User: The target is an HK97 gp10 family phage protein from Gammaproteobacteria.

Target sequence: MMDIEGYIKALEKARNALDQAADKILDEATKLRSEYWSSATSEDEKARYSFNVVKQESTIRIRWARMTPFRKAGGDIYRVVPKYLTINKGETYPVSKFKDAGPRELSLIVMYEAQLTTLRAELKKNRSIRQLISRRITENKKLL

Starting minibinder: EDEDEDELEEYVRRQFLAAYEEAGFKSPETAEEAYEDYKFYAEYLQYLEGRPLSLEEYLDALRFFLEFLKAEDEAQ

Reply: Every structure and binding outcome discussed here comes from computation, not from measurement.

User: What happens to the binder with T30F, F40S and E43H?

Reply: Binding is predicted to diminish sharply, and the mutant cannot be placed reliably on the target. In binder helix 2, Phe40 originally nestles among target residues including Phe51, Met67 and Tyr84, while Glu43 forms a salt bridge with the target's Arg33. Shrinking the ring and removing the charge could both hurt. The binder's Thr30 is a loop residue with no lasting contact.

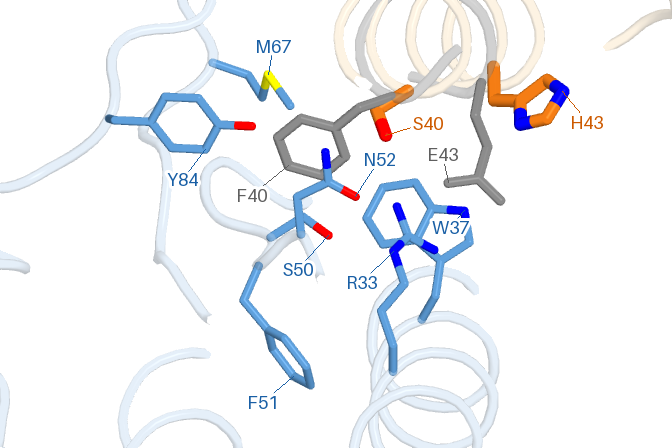
F40S and E43H are overlaid on the earlier pose near Arg33, Trp37 and Phe51, with old side chains gray, new ones orange and target residues blue. Each close-up shows one of several predicted models, with close polar atoms joined by dashes; the text counts only contacts that most of the models share.

User: What about E43S, E49D and F64V?

Reply: These edits are predicted to be very harmful. Ser43 loses the bridge to the target's Arg33, and the shorter Asp49, also in helix 2, gives up a hydrogen bond to the target's Tyr78 backbone. Val64 in helix 3 still meets the target's Phe70 and Arg79. The binder also shifts, making blame hard to assign.

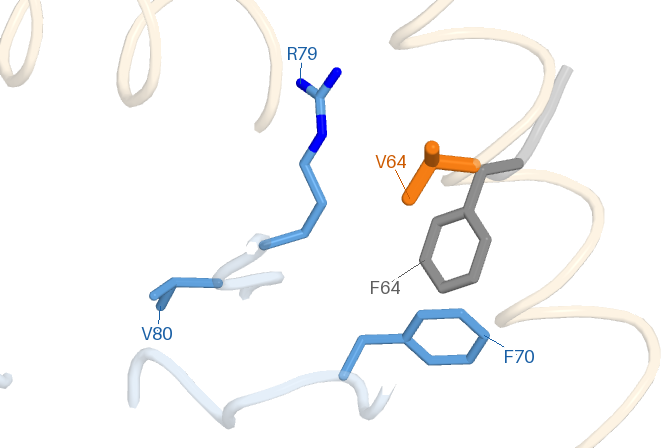
F64V is shown beside the target's Phe70, Arg79 and Val80.

User: And L45N, in helix 2?

Reply: This edit is predicted to boost binding, so the mutant becomes the incumbent. Leu45 rests on the target's Tyr78, whereas Asn45 only grazes its Arg79. Meanwhile the binder's Phe40 gains the target's Pro82, and Tyr41 gains Val81. A smaller, polar residue may let the helix settle better against this strand, though other contacts are lost.

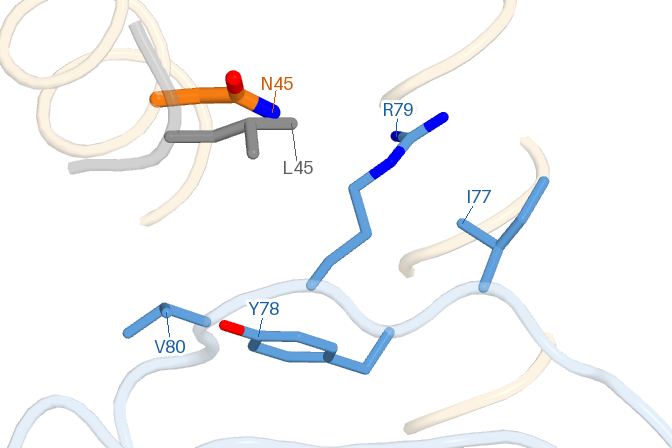
L45N is shown with target residues Ile77 through Val80.

User: With Asn45 in place, how do Y44L, A61S and E67D fare?

Reply: They are predicted to diminish binding greatly. Tyr44, in helix 2, lies against the target's Trp37, Met67 and Val80 and hydrogen-bonds to its Ala47 backbone. Leucine keeps some hydrophobic contact but cannot make that bond, a plausible cause. In helix 3, position 61 still just brushes the target's Arg79, and Asp67 gains a salt bridge to its Lys72 without rescuing the mutant.

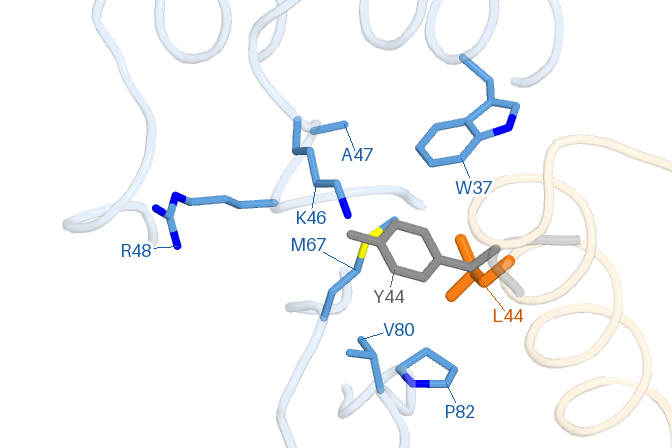
Y44L is shown among the target's Trp37, Ala47, Met67 and Val80.

User: What do Y47L, L48M and E72Q do?

Reply: The combination is predicted to be harmful. Tyr47, in helix 2, spans the target's Trp37, Thr41 and Lys46 and hydrogen-bonds to its Ala47 backbone, while leucine reaches only Trp37. Met48 trades the target's Lys46 and Val80 for Thr41, and neutral Gln72 in helix 3 loses a salt bridge to the target's Lys83. Any of these could contribute.

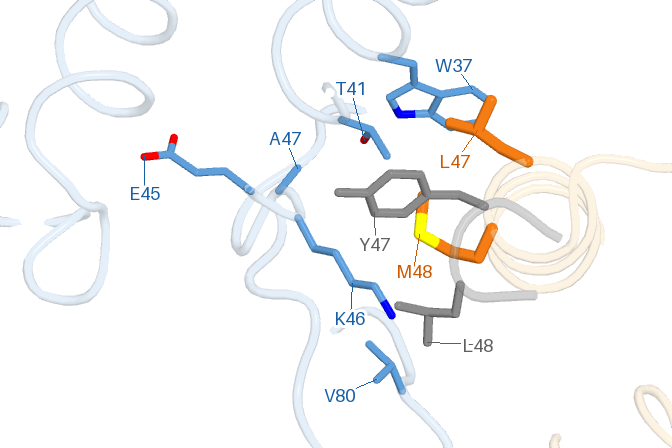
Y47L and L48M are shown near the target's Trp37, Thr41, Lys46 and Val80.

User: Suppose the edits are F40Q, N45W and Y47N.

Reply: They are predicted to be severely harmful, leaving no trustworthy bound arrangement. Polar amides replace the well-connected rings of the binder's Phe40 and Tyr47, probably sacrificing hydrophobic contact. Tryptophan also adds bulk where Asn45 only skims the target's Arg79.

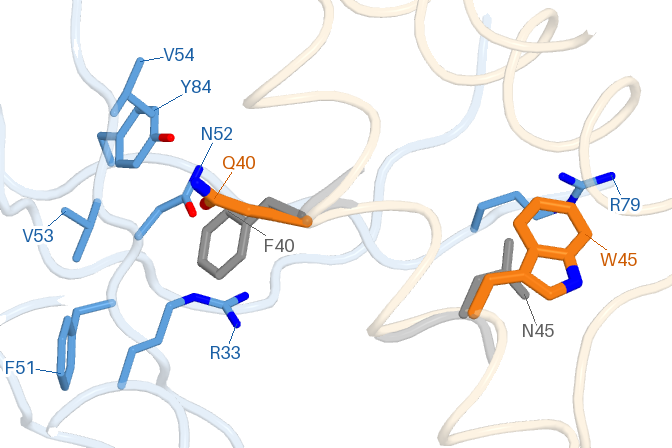
F40Q and N45W are overlaid on the earlier pose near the target's Phe51, Arg79 and Tyr84.

User: What does F64V do alone?

Reply: It is predicted to be harmless, with no clear gain, so the incumbent stays. Valine lets go of the target's Tyr78 but keeps Phe70 and Arg79, and the binder's Asn45 gains a hydrogen bond to the target's Val80 backbone. A small hydrophobic residue seems sufficient, which points toward E43S or E49D in the earlier combination.

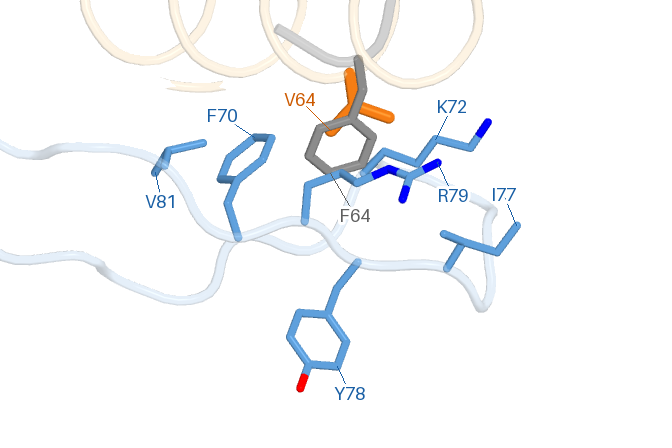
F64V is shown with the target's Phe70, Tyr78 and Arg79.

User: And E43G?

Reply: A large drop in binding is predicted. The binder's Glu43 pairs with the target's Arg33 and leans on its Trp37, whereas glycine loses the salt bridge and scarcely reaches the ring. This single edit shows that the position matters, probably for both charge and reach, although glycine may also loosen the helix.

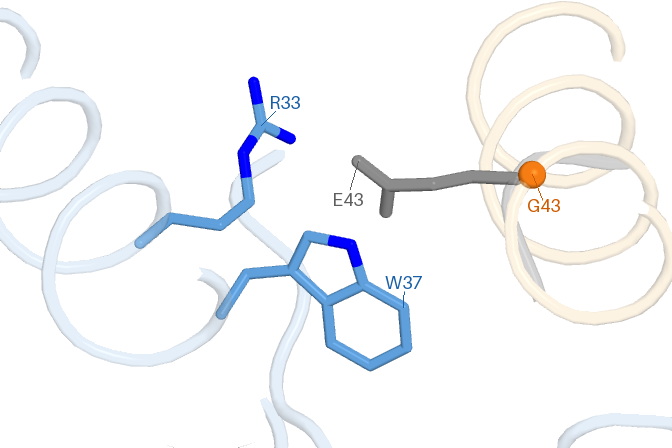
E43G is shown facing the target's Arg33 and Trp37.

User: How about E33L, F40L and Y44F, all in helix 2?

Reply: Together they are predicted to diminish binding. Leu33 keeps the contact with the target's Gln56, but Leu40 retains only Asn52 and Pro82 from the broad target patch that phenylalanine covers. Phe44 stays against the target's Trp37 and Met67 yet lacks a hydroxyl to bond with Ala47. Either loss could explain the decline.

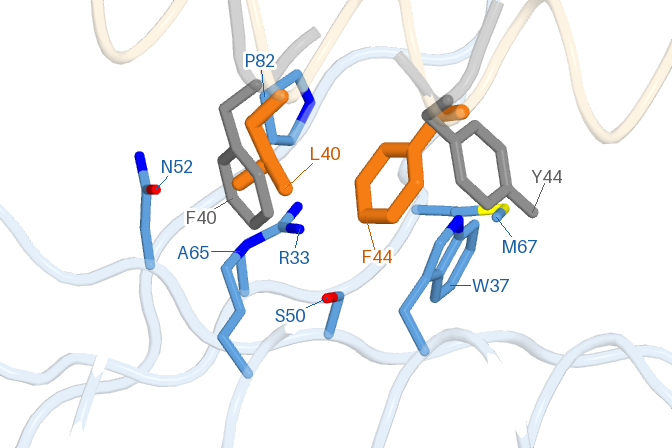
F40L and Y44F are shown among the target's Trp37, Asn52, Met67 and Pro82.

User: What comes of L53F, D60E and F64V?

Reply: This set is predicted to be helpful, and all of it carries into the new incumbent. Loop residue 53, previously clear of the target, now lightly touches its Arg79. In helix 3, Glu60 gives up aspartate's salt bridge to Arg79 and joins Val64 against the target's Ile77. Arg79 pairs with the binder's Glu49 instead, and Asn45 bonds to the target's Val80 backbone. Since F64V alone is neutral, the gain probably needs at least one of the other edits.

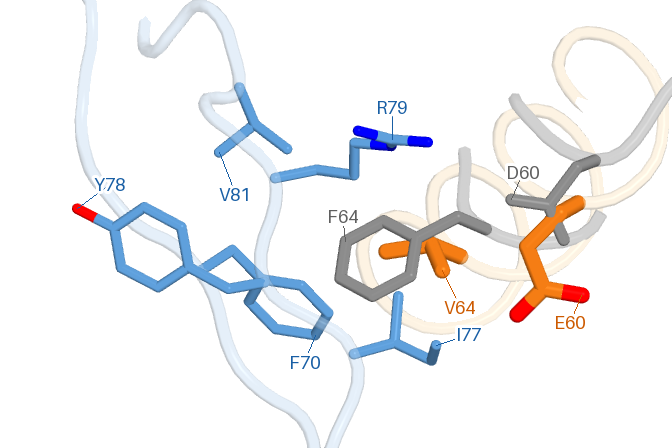
F64V and D60E are shown near the target's Phe70, Ile77 and Arg79.

User: On that incumbent, what does Y47T do?

Reply: It is predicted to diminish binding substantially. Threonine still meets the target's Trp37 and Thr41 but misses Lys46 and the Ala47 backbone. The binder's Tyr44 loses its bond to Ala47 too. Tyrosine's length seems necessary to reach this target loop, consistent with the leucine and asparagine mutants.

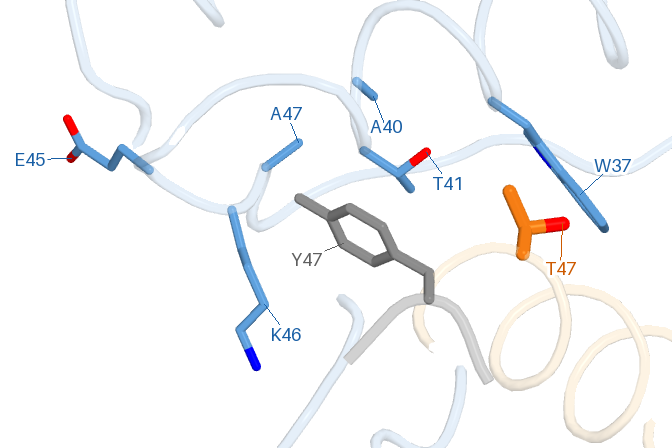
Y47T is shown with the target's Trp37, Thr41, Lys46 and Ala47.

User: What about D37K, N45R and L48Y in helix 2?

Reply: They are predicted to do considerable harm. Lys37 loses aspartate's hydrogen bond to the target's Tyr84. Arg45 forfeits the bond to the target's Val80 and brings positive charge close to its Arg79, which is likely repulsive. The bulkier Tyr48 leaves Val80 for the target's Thr41. Their individual shares are unknown.

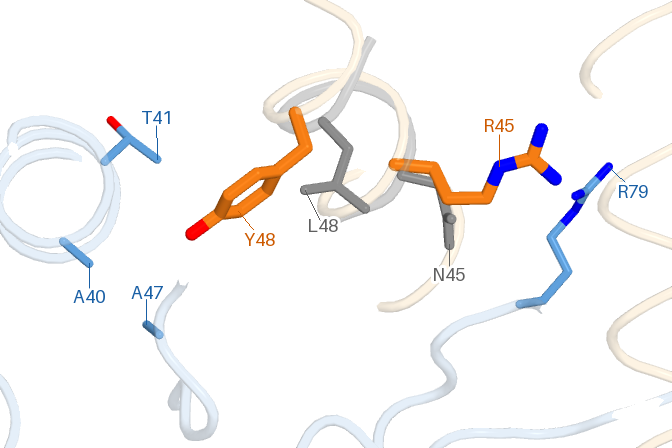
L48Y and N45R are shown near the target's Thr41 and Arg79, with the old binder overlaid on the new pose.

User: And E57N, in helix 3?

Reply: This edit is predicted to be very harmful. Glu57 only skirts the target's Arg79, and asparagine makes no lasting contact, so direct contacts explain little. The binder's Arg51 now sits near Arg79, and its Tyr44 loses the bond to the target's Ala47. Perhaps the acid helps offset nearby positive charges.

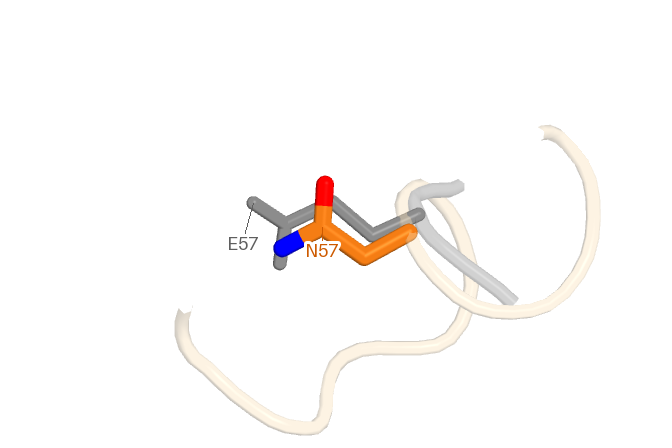
E57N is shown with the old binder overlaid on the new pose and no target residue near enough to draw.

User: How do E43K, Y44F and F68Y fare?

Reply: The mutant is predicted to diminish binding. Lys43 still lies against the target's Trp37 but cannot form a salt bridge with Arg33. Phe44 keeps its hydrophobic neighbors without the bond to the target's Ala47, and the binder's Tyr47 loses that bond as well. In helix 3, Tyr68 preserves contact with the target's Phe70, Val81 and Lys83, so the helix 2 edits are likelier causes.

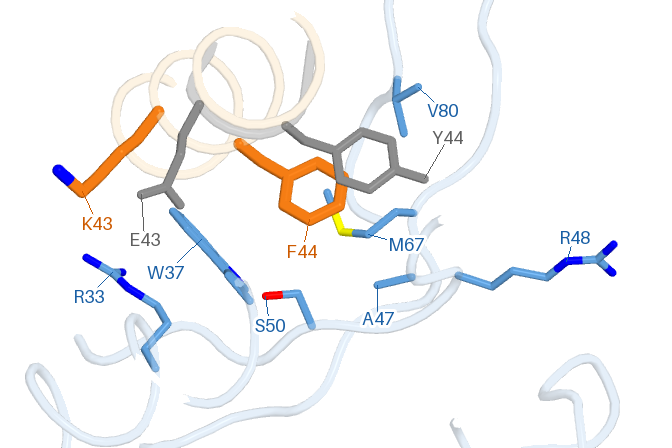
Y44F and E43K are shown near the target's Arg33, Trp37, Ala47 and Met67.

User: What about E10A, P28L and Y41F?

Reply: These are predicted to leave binding about the same, and they are not adopted. Binder positions 10, in helix 1, and 28, in a loop, stay clear of the target. In helix 2, Phe41 covers the same target stretch as tyrosine, Arg79 through Pro82.

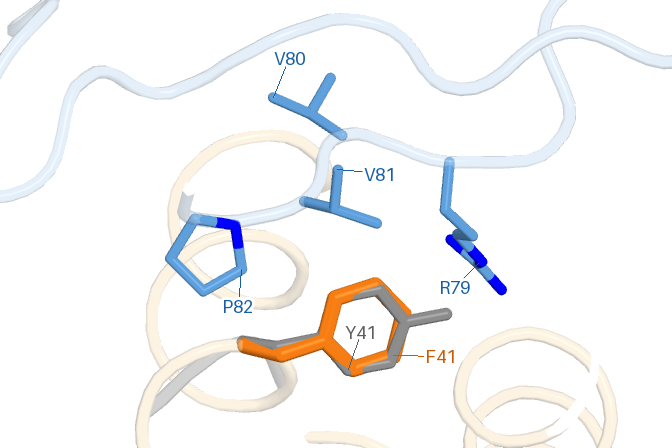
Y41F is shown along the target's Arg79, Val80, Val81 and Pro82.

User: What happens with E36S, Y44L and E72D?

Reply: Binding is predicted to diminish steeply. Ser36 in helix 2 still touches the target's Val54, and Asp72 turns a faint contact with its Lys83 into a salt bridge. Leu44, however, loses the target's Val80 and the Ala47 bond, while the binder's Glu43 slips off Trp37. Both mutants containing Y44L fare badly, making it the main suspect, though it never appears alone.

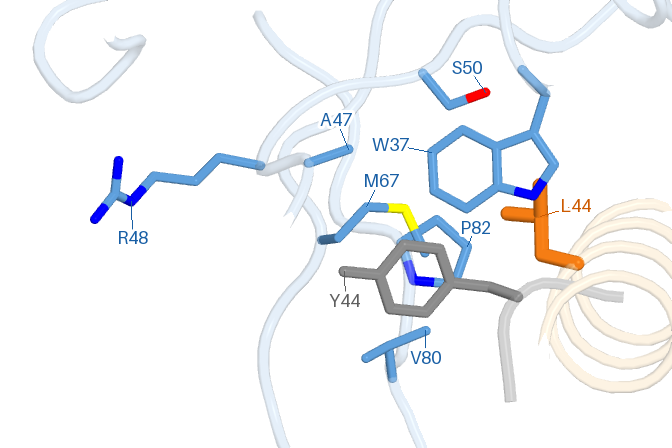
Y44L is shown with the target's Trp37, Ala47, Met67 and Val80.

User: And Y41F by itself?

Reply: It is predicted to be harmless but no improvement, so the incumbent keeps tyrosine. Either ring lies along the target's Arg79 through Pro82, suggesting that the hydroxyl is dispensable here.

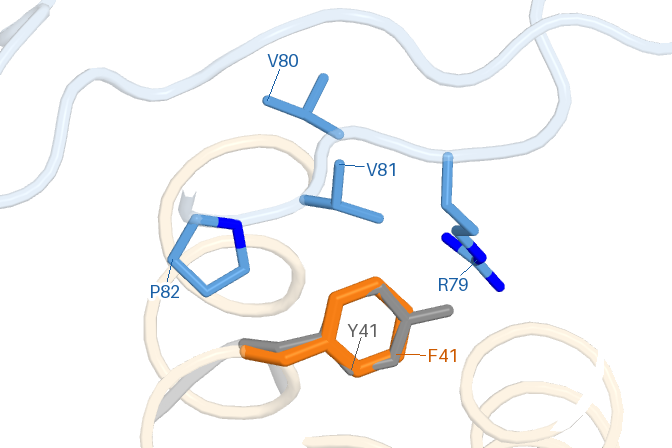
Y41F is shown beside target residues Arg79 through Pro82.

User: Which design is best overall, and what does this target want?

Reply: The best carries L45N, L53F, D60E and F64V. It is predicted to bind far better than the start, with a confidently modelled interface.

Final sequence: EDEDEDELEEYVRRQFLAAYEEAGFKSPETAEEAYEDYKFYAEYNQYLEGRPFSLEEYLEALRVFLEFLKAEDEAQ

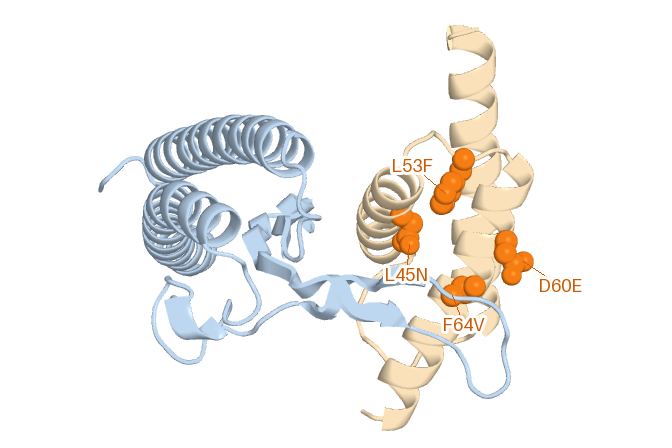
The final complex shows the target in pale blue and the binder in pale orange, with changed side chains as orange spheres.

The predictions favor an aromatic face on binder helix 2. Phe40 covers the target's strands around Phe51 and Tyr84, while Tyr44 and Tyr47 flank its Trp37 and bond to its Ala47 backbone. Single edits directly support Tyr47 and Glu43, the partner of the target's Arg33, whereas the case for Phe40 and Tyr44 rests on combined edits. Binder position 41 accepts phenylalanine or tyrosine, and position 64 needs no more than valine.

Around the target's Arg79, the predictions favor a small polar residue, Asn45, and the acids Glu49 and Glu57, with Phe53 and Glu60 supported only as part of a set. They argue against shrinking the rings at binder positions 40, 44 and 47, dropping Tyr44's hydroxyl, removing the acid at 43 or 57, or placing positive charge near the target's Arg33 or Arg79.